# Designing a minibinder against a Flavobacteriales dihydroorotase

A loop lysine is the most distinctive residue of this site on dihydroorotase from Flavobacteriales. Acidic groups of the starting design, a 92-residue helical minibinder, engage both its charged tip and its backbone. All structures and binding outcomes here are computed, not measured.

Target sequence: MKNIFYVLLLLGFSMTISAQDQPKVGDELVIEKTSAQRYTYIKFPKLNILSKRGKVANYKSVYKNSVVIDEIVTKENEPTYVILKKKDGTKFFGYLAKVKANYAEAIHAGELSKVQS

Starting binder: LEELFAKIKQMDKYELIDIAYAIEDYLEENYGFGSPDPSLYDSLSDEEKALLDKITDLMADFYEYVFNKQDDKKAQELLEQIVETLVELENQ

In silico complex, binder last:
């Protein structure tokens, strides 16, 4: 019984210590082209709102844009989210300086990709 | 409603985005807000369309205060006005 306990602790402990997937402030990401009508995990406002301020009819202006992590928020029992800004300092859609994204989900869905350095 | 406003007053600007998103999704499903298919929106009365246009303007300002101006108090006030306008829309 003691040996099973240590094996379970090691497995659980190893599964909880993956620092390679943690976002860091300043990390560079790329917004990928999407085949969907909208992004799901990058929380852009709906297009009617964007067109009121941003003179846009679609999301194409963000395709392949480089972004950096400005803030990271982790709350108990919630997915980690990040606040992104464009690397070049311009506004998304000519309107928003930043955007919120669900970090792991956006990467897994292919909406964001990591820039390897 | 009073419970929601009390929660809004305790939330930071980034938490308020989740409420705004839920309102946008609700309005799209029920009133065609932001939908690429105009059929539901086109079926609305002039009064309903005017209230939706007011919500669109308030939402645009809300996101600007959240992300550009980083003003929690103004973002809270704008979201409360959005909810009040939503209640007015639902009473049509």
């Amino acid at each position: 019984m003691k040996n099973i306990f240590y094996v379970l602790l090691l497995l659980g402990f190893s599964m909880t210590i993956s620092a390679q997937d943690q976002p860091k402030v300043g990390d560079e990401l790329v917004i990928e082209k999407t085949s969907a009508q909208r992004y799901t995990y990058i929380k852009f406002p709906k297009l009617n709102i964007l067109s009121k301020r941003g003179k846009v009819a679609n999301y194409k202006s963000v395709y392949k844009n480089s972004v950096v992590i400005d803030e990271i928020v982790t709350k108990e029992n919630e997915p980690t989210y990040v606040i992104l800004k464009k690397k070049d300092g311009t506004k998304f859609f000519g309107y928003l300086a930043k955007v919120k994204a669900n970090y792991a989900e956006a990467i897994h869905a292919g909406e964001l990709s990591k820039v390897q350095s | 409603l009073e419970e929601l406003f009390a929660k809004i007053k305790q939330m930071d600007k980034y938490e308020l985005i989740d409420i705004a998103y839920a309102i946008e999704d609700y309005l799209e499903e029920n009133y065609g807000f932001g939908s690429p298919d105009p059929s539901l929106y086109d079926s609305l009365s002039d009064e309903e369309k005017a209230l939706l246009d007011k919500i669109t303007d308030l939402m645009a300002d809300f996101y600007e205060y959240v992300f550009n101006k980083q003003d929690d108090k103004k973002a809270q006030e704008l979201l409360e006005q959005i909810v009040e306008t939503l209640v007015e829309l639902e009473n049509q």

That lysine, target K46, faces the binder's helix 2, as does target K100. Helix 4 lies across target I49, K52 and R53. Each step makes one or more substitutions in the incumbent, the best design so far, and is judged against it.

## The two contact helices

Step 1 combines Y21L, G34K, Y63Q and Q70L. Binder Y21 rests against target K43 and F44 and hydrogen-bonds to their backbone, binder Y63 covers target P45 and I49, and the two loop residues only graze the surface. Predicted binding is much weaker. L21 retains only target K43, and Q63 only target P45. Lost aromatic packing is a plausible cause, although no single substitution can be blamed.

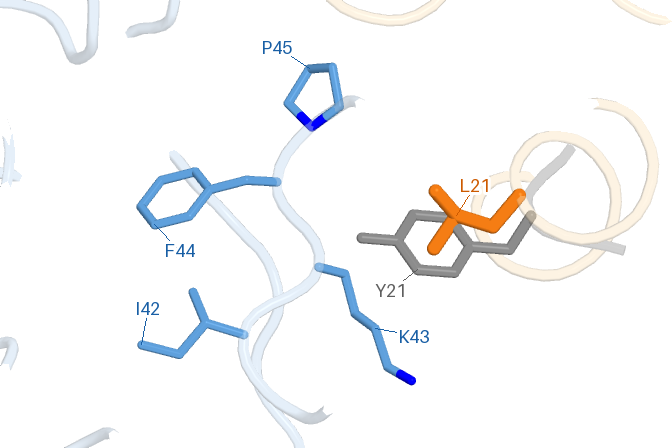
Y21L, with the old side chain in gray, the new one in orange, and target I42, K43, F44 and P45 in blue. These views use one predicted model apiece and draw its polar contacts as dashes; the text goes by what most predictions agree on, which may be fewer bonds.

Step 2, E64K, reverses a helix 4 charge that brushes target R53, Y95 and L96. It is predicted to be harmless, but a tie leaves the incumbent in place. The lysine still only skims target Y95 and L96, suggesting a peripheral position.

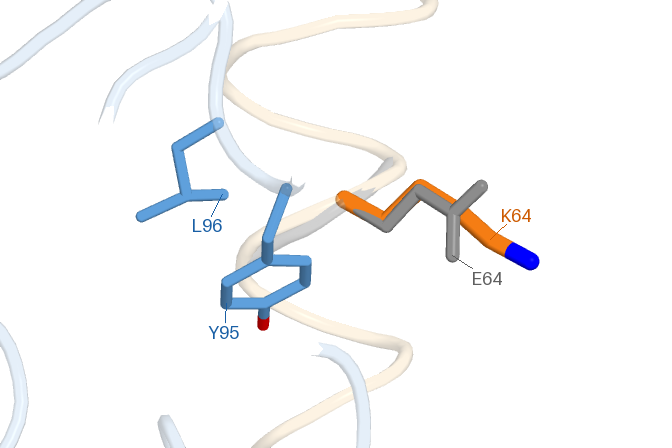
E64K near target Y95 and L96, with the old binder laid onto the new pose.

In step 3, I17L alters a helix 2 residue lying against target K100. Predicted binding is stronger, and this design becomes the incumbent. Leucine keeps the same partner, while binder F33 reaches target K46, binder P36 meets target Q37, and binder T56 hydrogen-bonds to target N48. Hydrogen bonds to the target backbone at K43 and K46 lapse. Moving the side chain's branch point may let the interface settle differently.

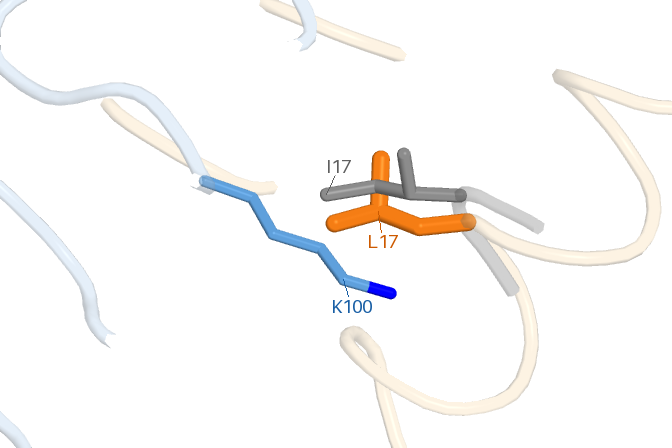
I17L beside target K100.

Step 4 makes Y21E, replacing a ring that leans on target K43. Predicted binding is essentially unchanged, and the substitution is not kept. Glutamate forms a salt bridge with target K100 instead, which may offset the lost packing.

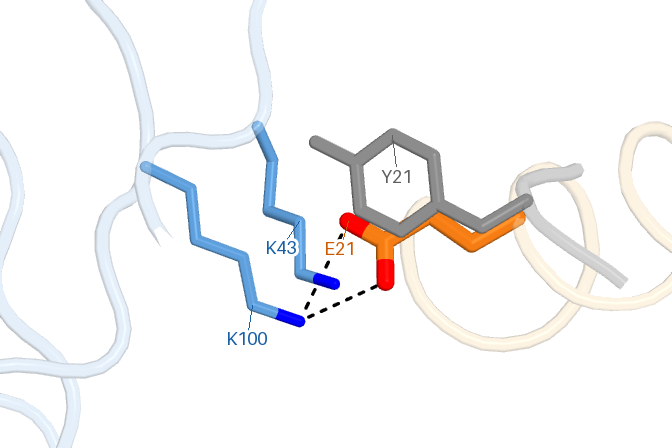
Y21E with target K43 and K100.

Step 5 joins Y14N, L17F, D25E and D61G. Binder Y14 hydrogen-bonds to target E71 and covers target I83, binder L17 touches target K100, and the aspartates pair with target K46 and R53, respectively. The set is predicted to be harmful. N14 switches to target Y81, F17 spans target K43 and K100, E25 keeps its salt bridge, and G61 cannot form one. The losses at positions 14 and 61 are reasonable suspects, particularly as glycine also tends to destabilize helices.

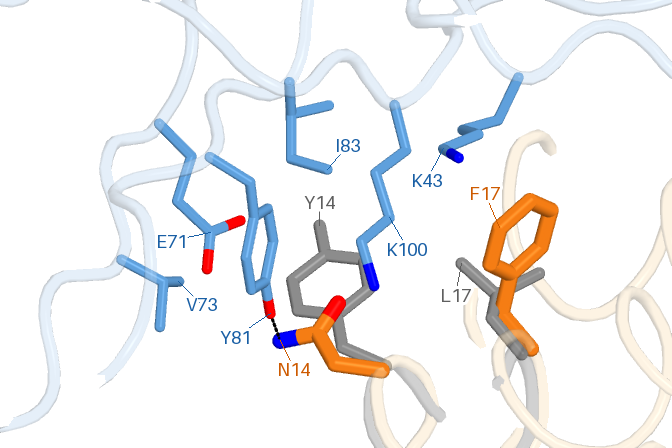
Y14N and L17F among target K43, E71, Y81, I83 and K100.

Step 6, Y63F, removes the hydroxyl from a ring seated on target P45, I49 and L96. The change is predicted to be harmless, and the incumbent stands. Phenylalanine touches the same residues, so the ring appears to do the work in this nonpolar patch.

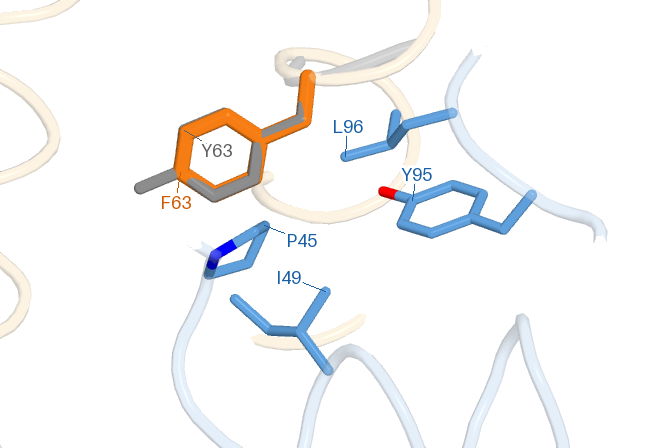
Y63F with target P45, I49, Y95 and L96.

## The basic side chains and their neighbours

In step 7, D25E lengthens an acid paired with target K46. Predicted binding holds level, so aspartate stays. The salt bridge persists, presumably because the flexible lysine accommodates either length. This makes D25E an unlikely cause of the decline in step 5.

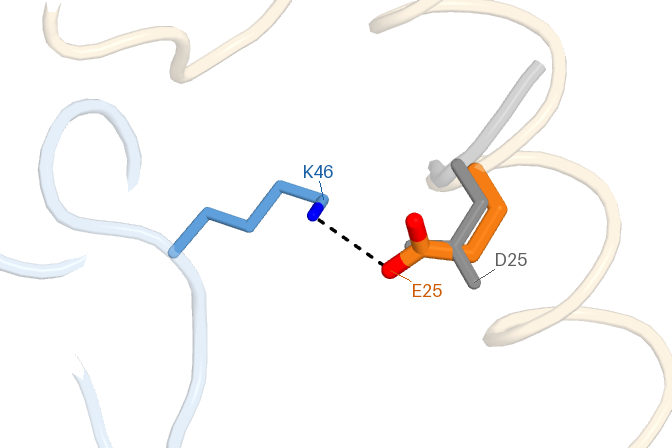
D25E beside target K46.

Step 8 introduces Y21S, E28K, D61G and Q70R. Beforehand, binder Y21 touches target K43, E28 bridges to target R38 and K46, D61 pairs with target R53, and Q70 grazes target K98. Together they are predicted to be very harmful. S21 has no lasting contact, the salt bridges at 28 and 61 vanish, and K28 puts positive charge beside target K46. R70 pairs with target E71 but also approaches target K98. A poorer charge match to this basic surface probably contributes.

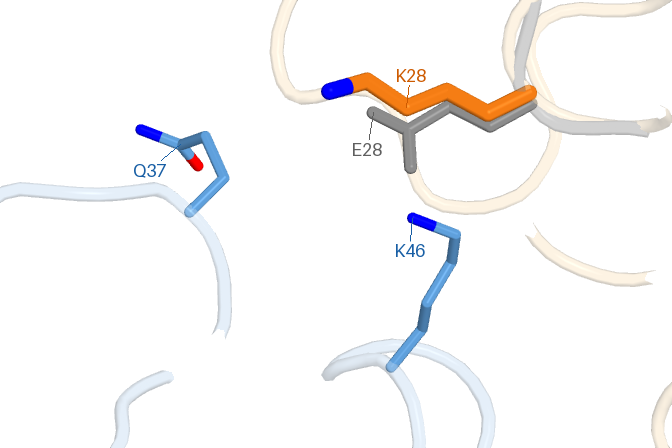
E28K near target Q37 and K46, with the old binder laid onto the new pose.

Step 9 tests D57S on helix 4, where aspartate makes a salt bridge to target K52 and a backbone hydrogen bond with target R53. It is predicted to be harmless and is not carried forward. Serine hydrogen-bonds to target K52, apparently an adequate replacement for the charge pair.

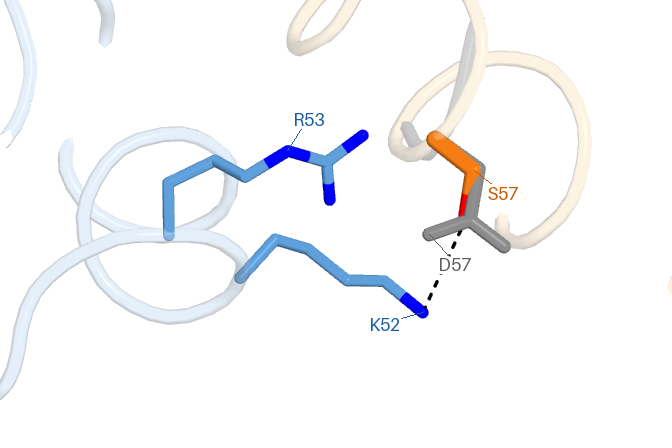
D57S with target K52 and R53.

Step 10, D25L, puts a hydrocarbon in place of an acid paired with target K46. Predicted binding is weaker. Leucine merely brushes target R38, and binder E28 loses its own bridge to that arginine, although binder E24 gains one. Since glutamate is tolerated at position 25, charge seems to matter more than exact shape.

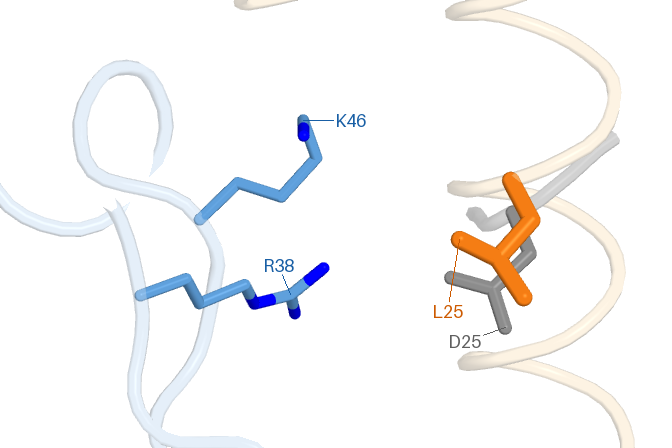
D25L with target R38 and K46.

In step 11, P36H changes a loop residue resting on target Q37. Predicted binding scarcely moves, and proline is retained. Histidine keeps the same contact, which suggests that it does not require proline's particular shape.

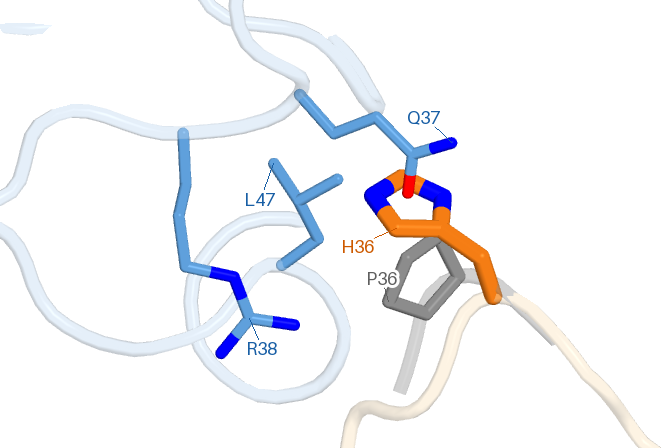
P36H near target Q37, R38 and L47.

Step 12 makes L17E, where leucine lies against target K100. This is predicted to be harmful, even though glutamate forms a salt bridge with that lysine. Binder F33 loses target K46 and binder T56 loses target N48, both contacts that arrived with I17L. Nonpolar packing may suit this position better than a charge that must shed water to fit.

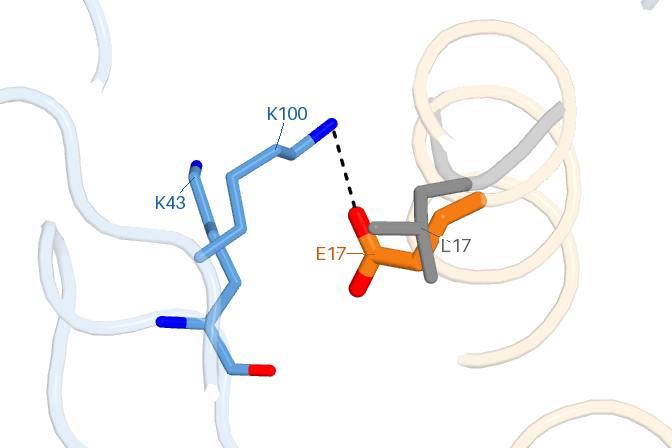
L17E near target K43 and K100, with the old binder laid onto the new pose.

Step 13, T56A, trims a helix 4 residue that hydrogen-bonds to target N48 and also touches target I49 and K52. It is predicted to be helpful and joins I17L in the incumbent. Alanine contacts only target K52. Elsewhere, binder E24 gains target I49 and the K46 backbone, and the backbone of binder G34 bonds to target R38, while binder E15 and D57 lose salt bridges. A smaller, helix-favoring residue may seat the binder better, though the contacts alone do not settle this.

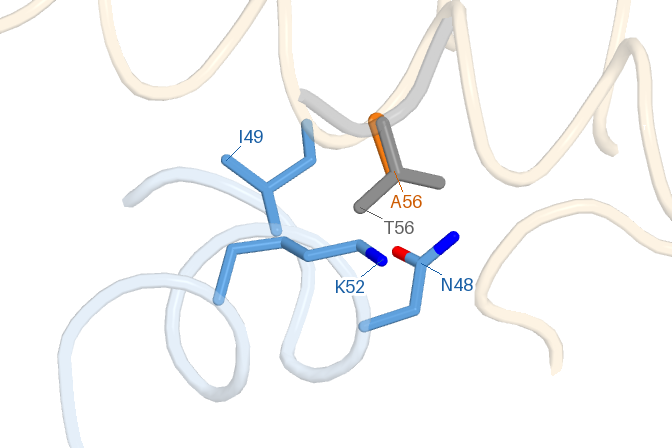
T56A with target N48, I49 and K52.

Step 14 combines E24K, A60S, D61L and E64L. Binder E24 engages target K46 and I49, A60 meets target R53 and Y95, D61 pairs with target R53, and E64 sits at the margin. Predicted binding is far weaker. The variant cannot be placed reliably on the target, so its contacts are unknown. Removing three acids opposite a basic surface is a possible explanation.

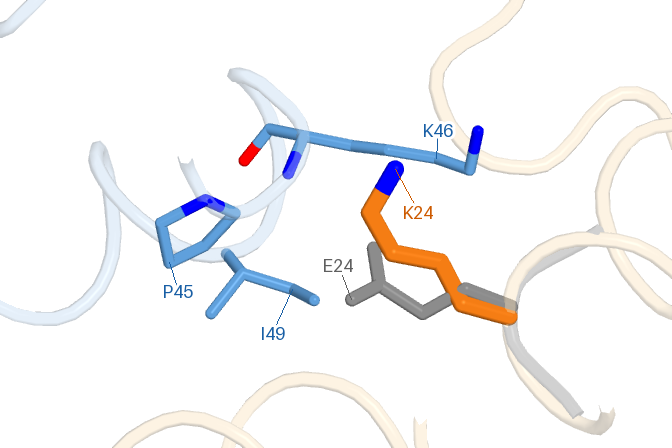
E24K near target P45, K46 and I49, with the variant laid onto the earlier design's pose.

## Helix 2 and its surroundings

Step 15 brings together K9R, L16V, Y21E and F62L. Of the original residues, only Y21 has steady contacts, with target K43 and K100. Predicted binding is stronger, and all four substitutions enter the incumbent. E21 forms a salt bridge with target K100 while the other three stay off the target. Binder Y63 gains target L96, and binder F67 trades that residue for target I83. Y21E alone was neutral in an earlier background, so the gain may involve repacking within the binder, but credit cannot be assigned.

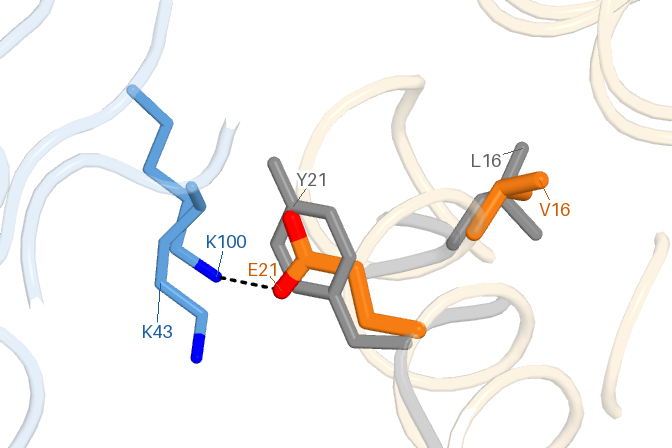
Y21E and L16V with target K43 and K100, the old binder laid onto the new pose.

Step 16, E24Q, neutralizes a side chain lying along target K46 and I49. It is predicted to be harmless, leaving the incumbent unchanged. Glutamine preserves both contacts, implying that packing matters more than charge here.

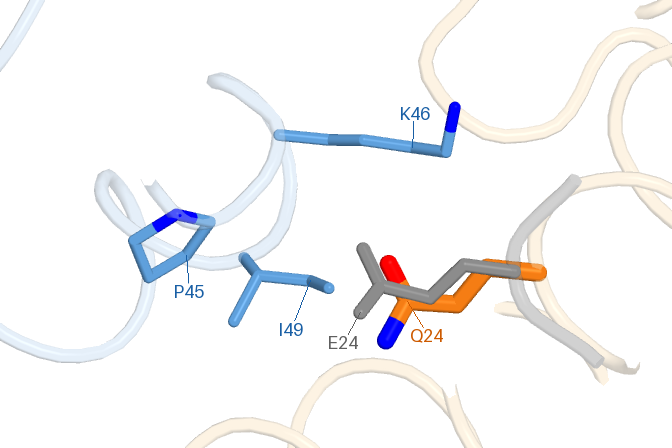
E24Q with target P45, K46 and I49.

Step 17 makes F33E, D61I, Y63W and E90F. Binder F33 covers target N48 and I49, D61 pairs with target R53, Y63 sits on target P45, I49 and L96, and E90 has no stable partner on the target. The combination is predicted to be very harmful, and the binder shifts position. E33, I61 and F90 make no lasting contact, while W63 leaves target I49 and extends to target K43 and F44. Uncovering that isoleucine and losing the salt bridge at 61 may both contribute.

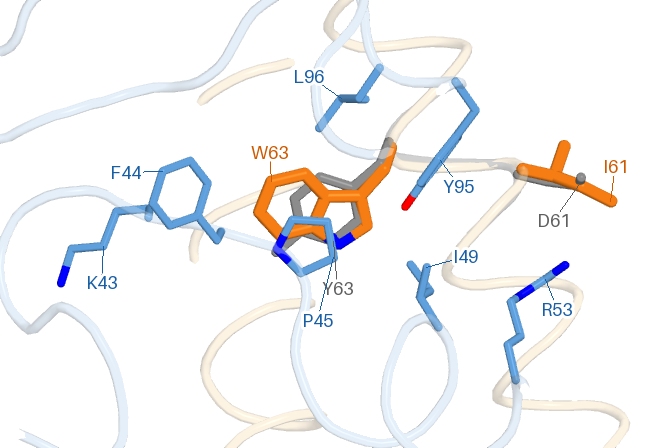
Y63W and D61I among target K43, F44, P45, I49, R53 and L96.

In step 18, Y26H replaces a ring that touches target V7. Predicted binding is about the same, and tyrosine stays. Histidine has no persistent contact, so this interaction appears dispensable.

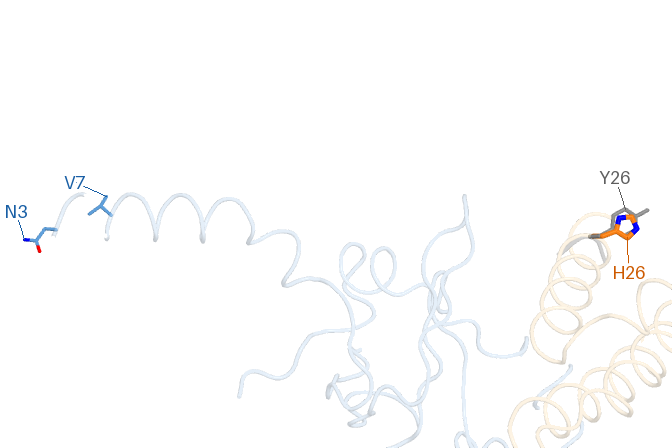
Y26H near target N3 and V7.

Step 19, D18R, reverses a charge that pairs with target K100 but lies close to the acidic target E78. The reversal is predicted to be harmless and is not adopted. Arginine bridges to target E78 and hydrogen-bonds to the backbone of target L11. With partners of both signs nearby, one pairing probably replaces the other.

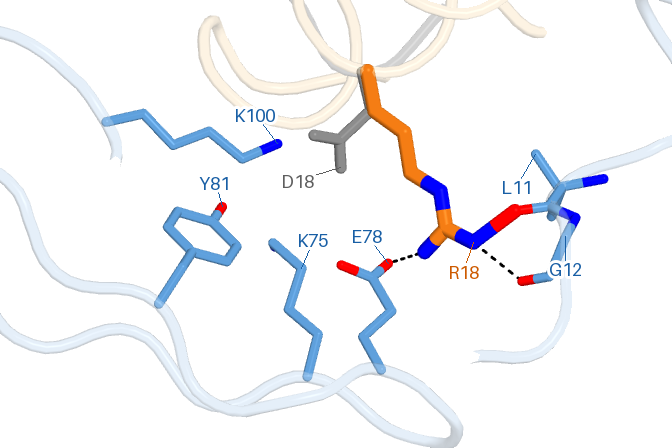
D18R with target L11, K75, E78, Y81 and K100.

## The interface as a whole

The best design is the incumbent from step 15, carrying K9R, L16V, I17L, Y21E, T56A and F62L. Its predicted binding is much stronger than that of the starting design, and its interface is modelled with confidence.

Final binder: LEELFAKIRQMDKYEVLDIAEAIEDYLEENYGFGSPDPSLYDSLSDEEKALLDKIADLMADLYEYVFNKQDDKKAQELLEQIVETLVELENQ

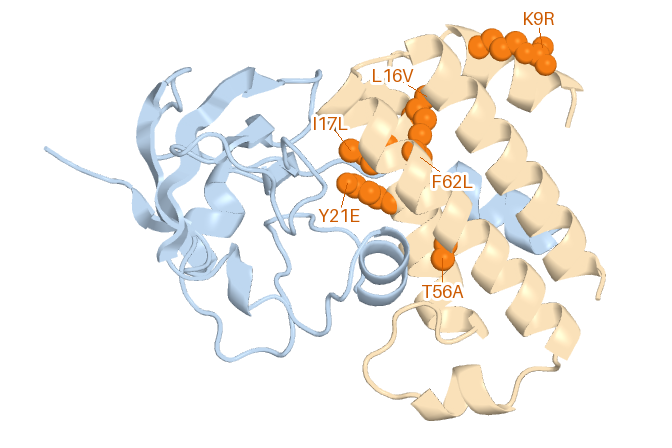
The final complex, with the target in pale blue, the binder in pale orange, and side chains that differ from the start as orange spheres.

The predictions favor a binder that offers acids to the target's basic residues and nonpolar surface to the patches between them. Binder position 25 needs an acid of either length facing target K46. Acids at 28 and 61, facing target R38, K46 and R53, also look worth keeping, although they were changed only in combinations. The same caution applies to binder Y14 against target E71 and I83, and to binder F33 against target I49. Tyrosine or phenylalanine serves at 63, over target P45, I49 and L96. Binder D53, M59, F67 and N68 also line the interface but remain untested.

Leucine is favored at binder position 17 and alanine at 56, while 21 accepts tyrosine or glutamate. Positions 18, 24, 26, 36, 57 and 64 each tolerate the one substitution tried there alone. The predictions argue against a hydrophobe at 25, an acid at 17 despite its salt bridge, and combinations that strip several acids or aromatic contacts from the binding face.